# Substitutions in a minibinder against a VCBS repeat-containing protein

The target is a VCBS repeat-containing protein from an unclassified Phenylobacterium, possibly just one domain of it.

Target sequence: MIGALAAALVVSGPTYAQTTAKAPALASVPAADRTAALRAAGFVSQGGRWLGGEGNCEAVIEASDIRDLNGDGRPEVIVTETGTFCYGNTGQGFYIMERTAAGGWRTLFQSQGIPEFLPTKGVGGWPDIVLGGPGFCFPVVRFNGKTYVNHRQQEEQPGACARR

Starting binder sequence: MSLETRLKIFLAMAGLEGKYKVEGLTPEQMLKLVEKVYKENKEKFKDPMYKEFYESFRKDLKKEIKK

Predicted complex (target, then binder):
């Protein structure tokens, strides 16, 4: 005689739209593939976390980190690793993981810093990257066909790069 | 650099990398967070470069809010 419960059938919330909006980005690189990318980068799984730096640093992949960087239709995975042990005062680094021809993953580039991808591009359509951190003078790296190399500096304040 | 990237850098300078949601914040929400973090972590911002980073970022957030 719990008929009062039937009147609450209108509890279908807005969750449906939110779930749909996030699933396509993550689905483009399924969980098993994300796991493979993390292992290829050298992280180990422990207690539902991915760890580097002998357990002192933690790696994550966010939905916004699954991106087709070079425009080839195959998304890359950007792994963010945090921890002062691994990255000193910057506290953060990243890995760009690319699919191999065999269907596995390899590290295309690893660096200290917080990346910002630019609309300017190097060889193969790979975007230039500003390597963010403390300060106002930042390296910009460009893909040369094999790896990312120093390309230029970016000032966030006038003269910051000239004060050497 | 984008405001979102600068917020990530600011939080990392305070030793708070990964501790706050950054994606999708408005400039006003970013400013409130930045001022809160600065107030709570003033000892870290005694370094002149860190303080200058904070002041520059705060100024730019206020400019963006006025748009």
């Amino acid at each position: 005689m719990i008929g009062a419960l039937a009147a609450a059938l209108v509890v279908s919330g807005p969750t449906y739209a939110q779930t749909t909006a996030k699933a396509p980005a993550l689905a483009s690189v399924p969980a098993a593939d994300r796991t493979a990318a993390l292992r290829a980068a050298g992280f180990v799984s422990q207690g539902g976390r991915w760890l580097g730096g002998e357990g002192n640093c933690e790696a994550v992949i966010e939905a916004s980190d699954i991106r087709d960087l070079n425009g080839d239709g195959r998304p890359e995975v950007i792994v963010t690793e945090t921890g002062t042990f691994c990255y000193g005062n910057t506290g953060q680094g990243f890995y760009i993981m690319e699919r191999t021809a065999a269907g596995g993953w390899r590290t295309l580039f690893q660096s200290q810093g917080i990346p910002e991808f630019l609309p300017t591009k190097g060889v193969g359509g790979w975007p230039d990257i500003v390597l963010g951190g403390p300060g106002f003078c930042f390296p910009v790296v460009r893909f040369n066909g094999k790896t990312y190399v120093n390309h230029r500096q970016q000032e966030e304040q006038p003269g910051a790069c000239a004060r050497r | 650099m984008s405001l979102e990237t600068r917020l990530k850098i600011f939080l990392a300078m305070a030793g708070l990398e990964g501790k706050y949601k950054v994606e999708g914040l408005t400039p006003e929400q970013m400013l409130k967070l930045v001022e809160k973090v600065y107030k709570e972590n003033k000892e870290k911002f005694k370094d002149p470069m860190y303080k200058e980073f904070y002041e520059s970022f705060r100024k730019d957030l206020k400019k963006e809010i006025k748009k």

All structures and binding effects described here are predictions, and none has been measured.

1. Q: What do A12N and M30K do to the starting binder?

A: Computed binding goes up. In helix 1, A12 only grazes target T90 and I114, whereas N12 hydrogen-bonds to the T90 backbone and Q92 and rests against G91. Binder E17 also gains hydrogen bonds to target T84, while binder Y50 leaves target P134. Position 30 makes no steady contact, so the new amide is the likelier contributor. This variant becomes the parent sequence.

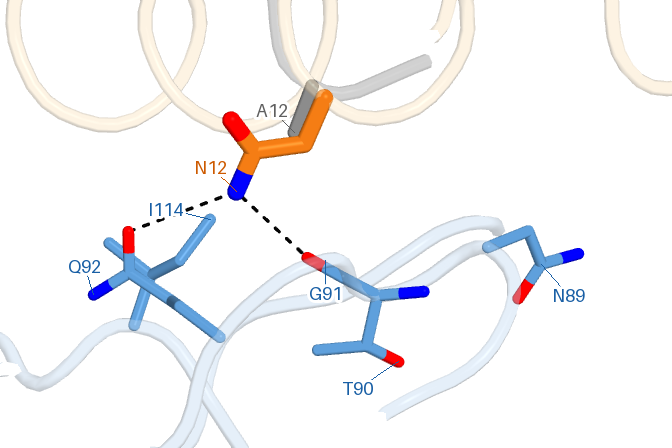
A12N beside target T90, G91 and Q92, with the old side chain gray, the new one orange and target residues blue. Only one of the repeated predictions is pictured each time, with dashes for its possible hydrogen bonds; the text goes by what most predictions agree on, which may be fewer bonds.

2. Q: How does the binder take K8D, I9L and E17D?

A: The trio is predicted to be very damaging, and no reliable pose emerges. In the parent sequence, K8 and I9 share target I114, and I9 also covers G132 and G133. The shorter aspartates may fail to reach I114 and T84, while leucine branches differently from isoleucine.

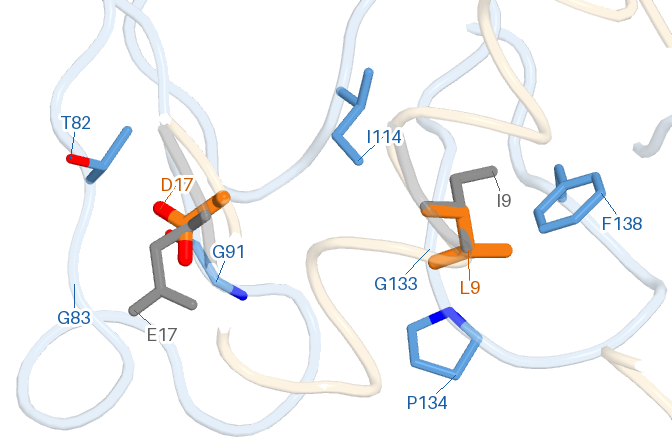
I9L and E17D, overlaid on the parent pose, near target T82, I114 and G133.

3. Q: What about M1R, I9V and Y50N?

A: Computed binding goes down sharply, leaving the binder without a convincing placement. M1 normally lies against target V130, G132, F138 and E156, a partly hydrophobic patch that may suit arginine poorly. Valine trims position 9, and asparagine may fall short of target N89, the hydrogen-bond partner of Y50.

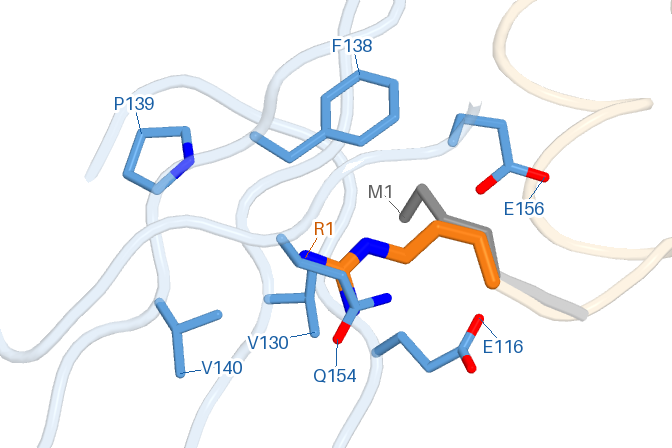
M1R, overlaid on the parent pose, among target V130, F138 and E156.

4. Q: What follows from two charge reversals, R6E and E23K?

A: They are predicted to be severely damaging, with no dependable pose. R6 has no lasting target contact and E23 only brushes target S64, so the contacts do not explain this result.

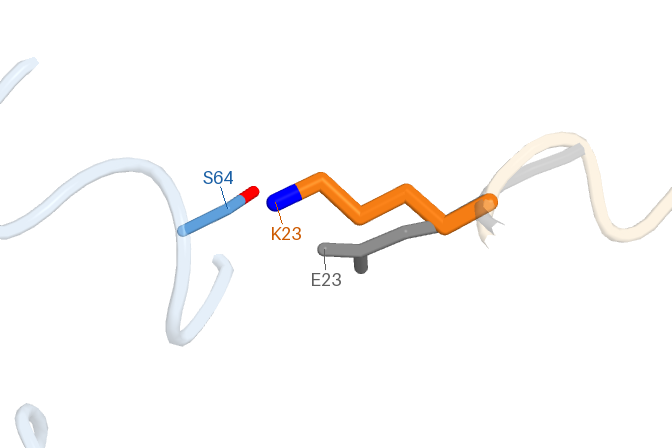
E23K, overlaid on the parent pose, beside target S64.

5. Q: How do M1L, K8E and S56A fare?

A: Computed binding goes far down, and the docking becomes uncertain. Leucine stays hydrophobic but may not follow methionine's path across target V130 and F138. Glutamate shortens the chain available to target I114, while S56, in helix 4, has little contact to lose.

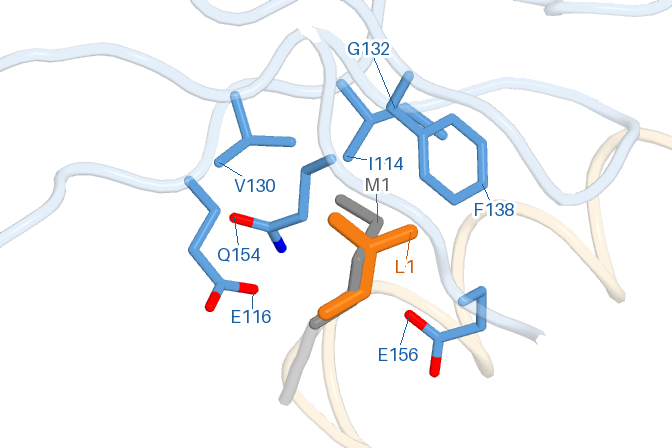
M1L, overlaid on the parent pose, near target V130, G132 and F138.

6. Q: What happens with R6P and E52G?

A: This pair is predicted to be highly damaging and yields no trustworthy complex. Glycine removes the side chain that E52 lays against target F136. Both new residues also tend to destabilize helices, here helices 1 and 4, which carry most of the interface.

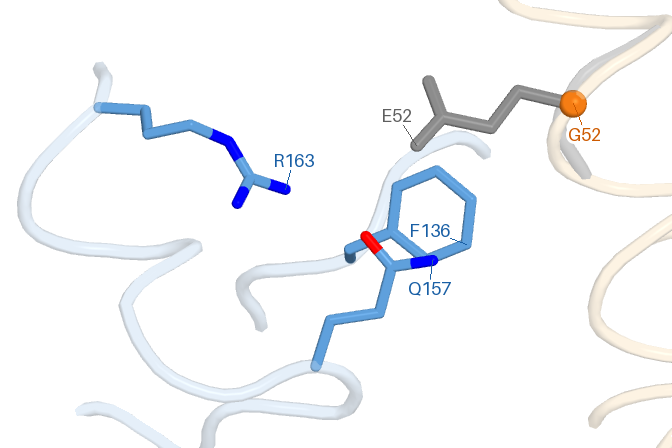
E52G, overlaid on the parent pose, near target F136 and Q157.

7. Q: Where do M1E, R6Y and I9Y lead?

A: Computed binding goes down steeply, and the binder adopts a different pose. E1 forms a salt bridge with target R106, while Y9 hydrogen-bonds to target E98 and R106 and touches W126 and F143. Y6 hardly engages. A charge at position 1 and a bulky ring at position 9 may fit the original site poorly.

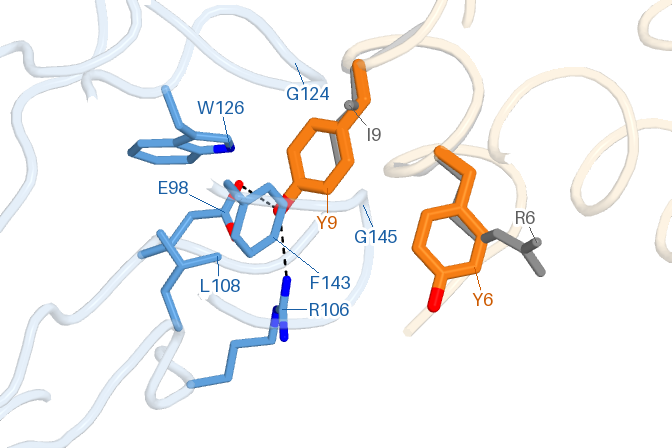
I9Y and R6Y near target E98, R106 and W126, with the parent binder laid onto the variant's pose.

8. Q: What is the effect of R6F, E23A and F53D?

A: The set is predicted to be strongly damaging, and no clear pose is found. R6 and E23 offer little direct contact, but F53 sits against target F136. Trading that aromatic ring for a small, charged aspartate is a plausible cause.

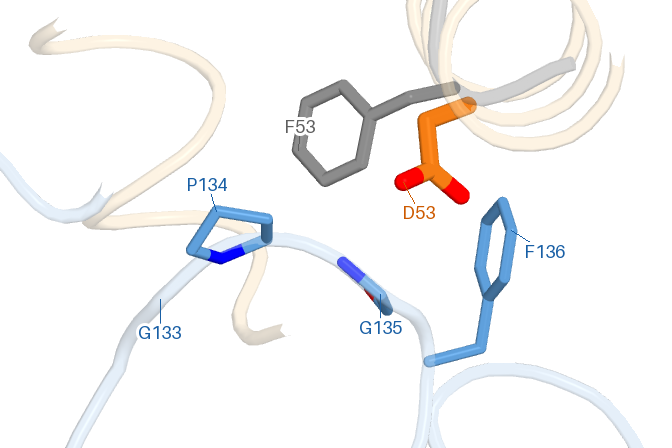
F53D, overlaid on the parent pose, beside target G135 and F136.

9. Q: And two methionines, T5M and E23M?

A: Computed binding goes down heavily, with the binder's position unresolved. T5, in helix 1, both touches and hydrogen-bonds to target E116. Methionine lacks the hydroxyl for that bond, which probably matters more than the faint contact at position 23.

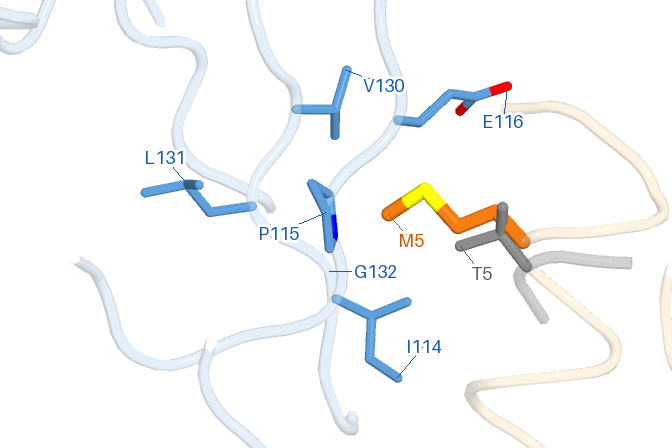
T5M near target I114, E116 and V130.

10. Q: What comes of S2D with K8S?

A: Together they are predicted to be very damaging, and no credible pose remains. S2 hydrogen-bonds to target E116 through both backbone and side chain, and aspartate would put a like charge there. Serine at position 8 is probably too short to cover target I114.

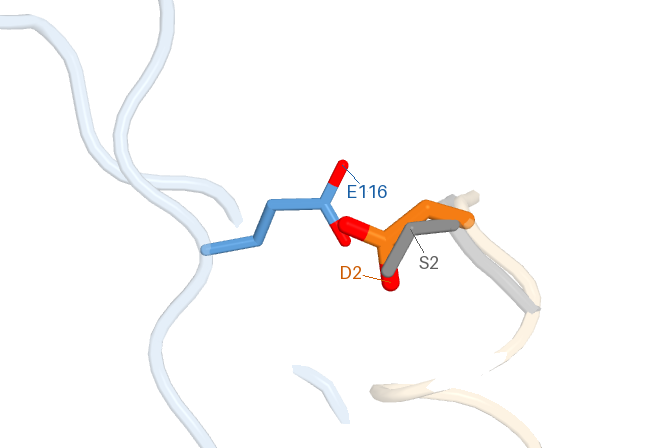
S2D, overlaid on the parent pose, next to target E116.

11. Q: How does helix 1 respond to R6A and I9P?

A: Computed binding goes down a long way, without a settled pose. R6 has no steady partner, but I9 is central to the contact with target I114, G132 and G133. Proline would shrink that contact and could kink the helix.

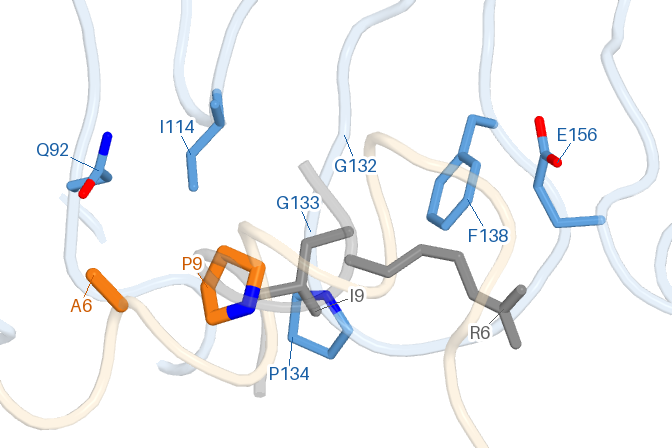
I9P and R6A near target I114, G132 and G133.

12. Q: What if I9K and E17R add positive charge?

A: The combination is predicted to be badly damaging and cannot be docked reliably. Lysine brings a charge to the nonpolar spot that I9 fills beside target I114. Arginine may be too bulky for the place E17 holds by target T82, G83 and T84.

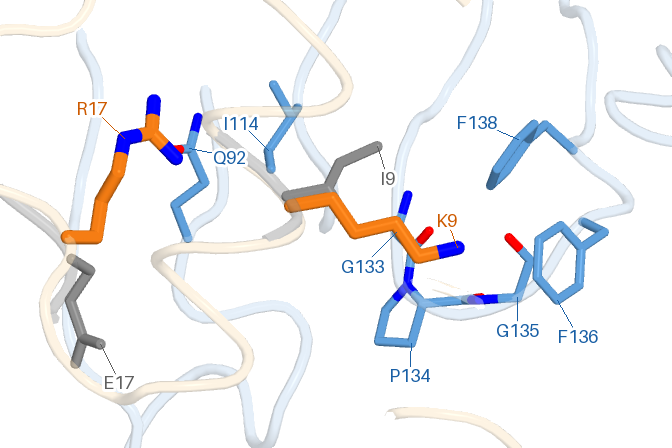
E17R and I9K, overlaid on the parent pose, near target Q92, I114 and P134.

13. Q: What do E23V and F57L change?

A: They are predicted to be advantageous. Loop residue V23 settles against target S64, which E23 only skimmed, and removes a negative charge that lay near target E62 in the starting design. Position 57 has no steady target contact either way, and binder N12 loses its contact with target G91. Valine's fit may help, though an effect of L57 on the fold cannot be excluded. Both join the parent sequence.

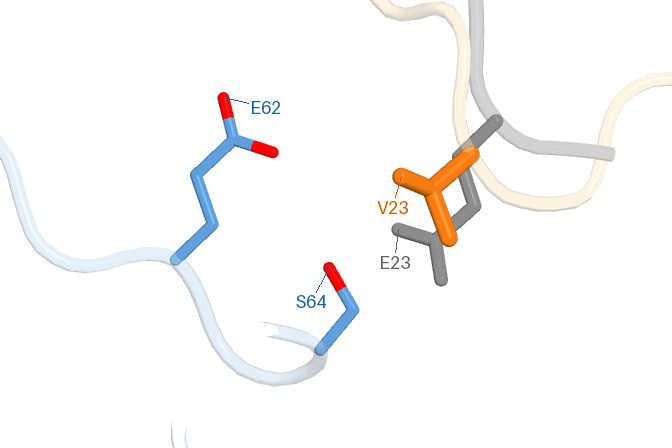
E23V beside target E62 and S64.

14. Q: How about K8L, I9V and E52K?

A: Computed binding goes down markedly, and the pose is in doubt. The first two substitutions reshape the surface that meets target I114. The third reverses the charge of E52, which in the parent sequence touches target F136 and hydrogen-bonds to Q157.

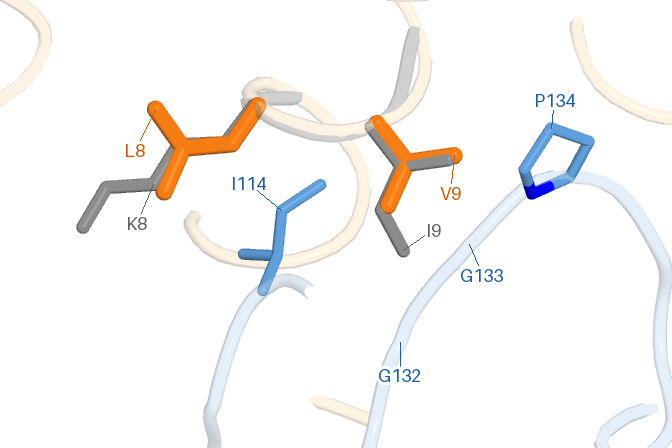
I9V and K8L, overlaid on the parent pose, near target I114, G132 and G133.

15. Q: What results from S2K, M13W and M49L?

A: These are predicted to be strongly damaging, although many contacts survive. K2 keeps the backbone hydrogen bond to target E116 but loses serine's side-chain bond. W13 still meets target P134, while L49 keeps G135 and F136 but loses P134. These modest changes only partly explain so large a drop.

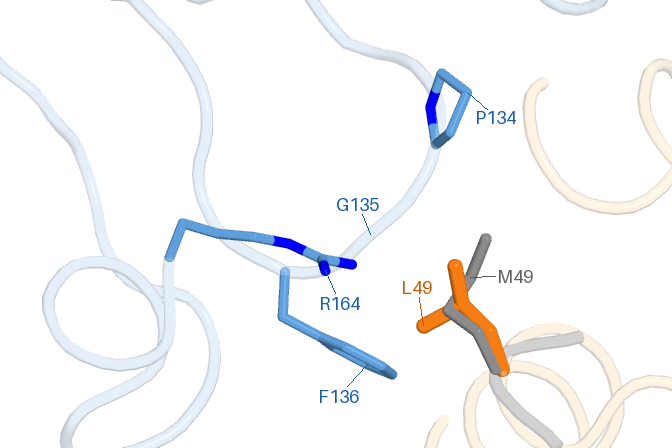
M49L beside target P134, G135 and F136.

16. Q: What is the outcome of E17A, L33K and K42P?

A: Computed binding goes up. A17 gives up glutamate's contact with target T82 and hydrogen bond to T84, and instead rests on G91. Binder N12 gains close contact with target T90 and G91, so a small residue at 17 may let this region sit more snugly. Positions 33 and 42 have no steady target contact but could act through the fold. All three enter the parent sequence.

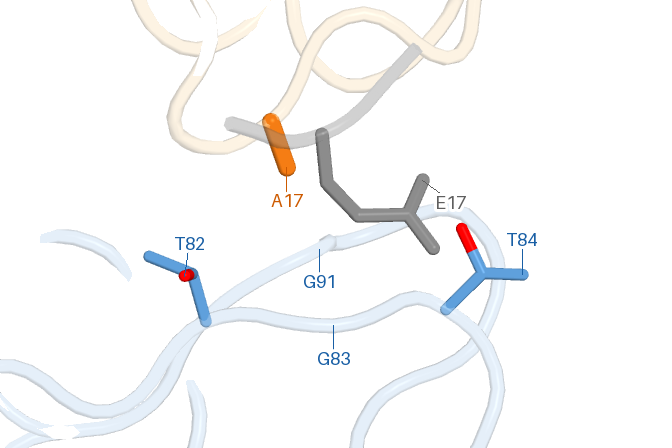
E17A near target T82, T84 and G91.

17. Q: What do R6A, K8R and S56A bring?

A: The trial is predicted to be very damaging, giving no well-defined complex. R6 merely grazes target E156, as S56 does F136 and Q157. Arginine keeps the charge of K8 but may fit differently against target I114. The contacts offer no firm explanation.

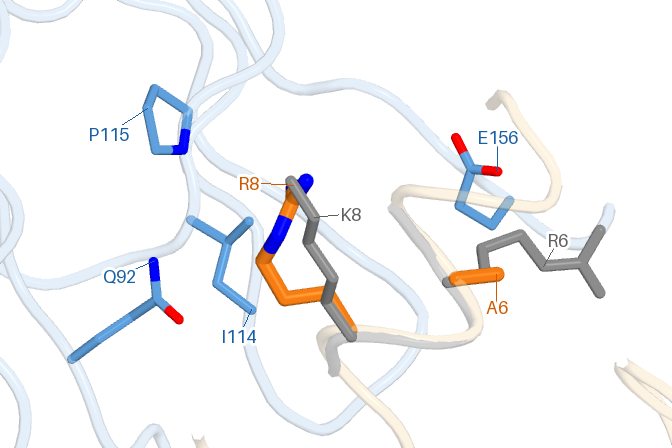
K8R and R6A, overlaid on the parent pose, near target I114 and E156.

The best design comes from trial 16 and carries A12N, E17A, E23V, M30K, L33K, K42P and F57L. Its predicted binding is far above that of the start, and its interface is modelled with confidence.

Final binder sequence: MSLETRLKIFLNMAGLAGKYKVVGLTPEQKLKKVEKVYKENPEKFKDPMYKEFYESLRKDLKKEIKK

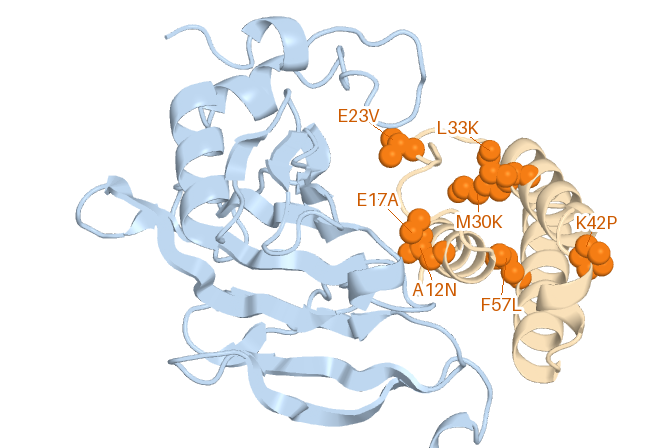
The final complex, with the target pale blue, the binder pale orange and side chains that differ from the start as orange spheres.

What does this target want from a binder? No substitution is tested alone, so each preference is an inference.

At the binder's N-terminus, the predictions favor a flexible, hydrophobic M1 over target V130 and F138, with the small hydroxyl side chains of S2 and T5 bonding to E116. Along helix 1, they favor K8 and I9 against target I114, an amide at 12 for T90 and Q92, and M13 on P134. The loop that follows appears to suit a small alanine at 17 beside target G91. In helix 4, M49 and F53 supply nonpolar cover for the target's P134 to F136 stretch, while Y50 and E52 hydrogen-bond to N89 and Q157.

The predictions argue against proline or glycine in the contacting helices, a negative charge facing target E116, and charges at binder positions 1, 9 or 53. Even conservative swaps at 1, 8 and 9 appear only in variants with much weaker computed binding, as does every replacement of R6, despite its scant contact with the target.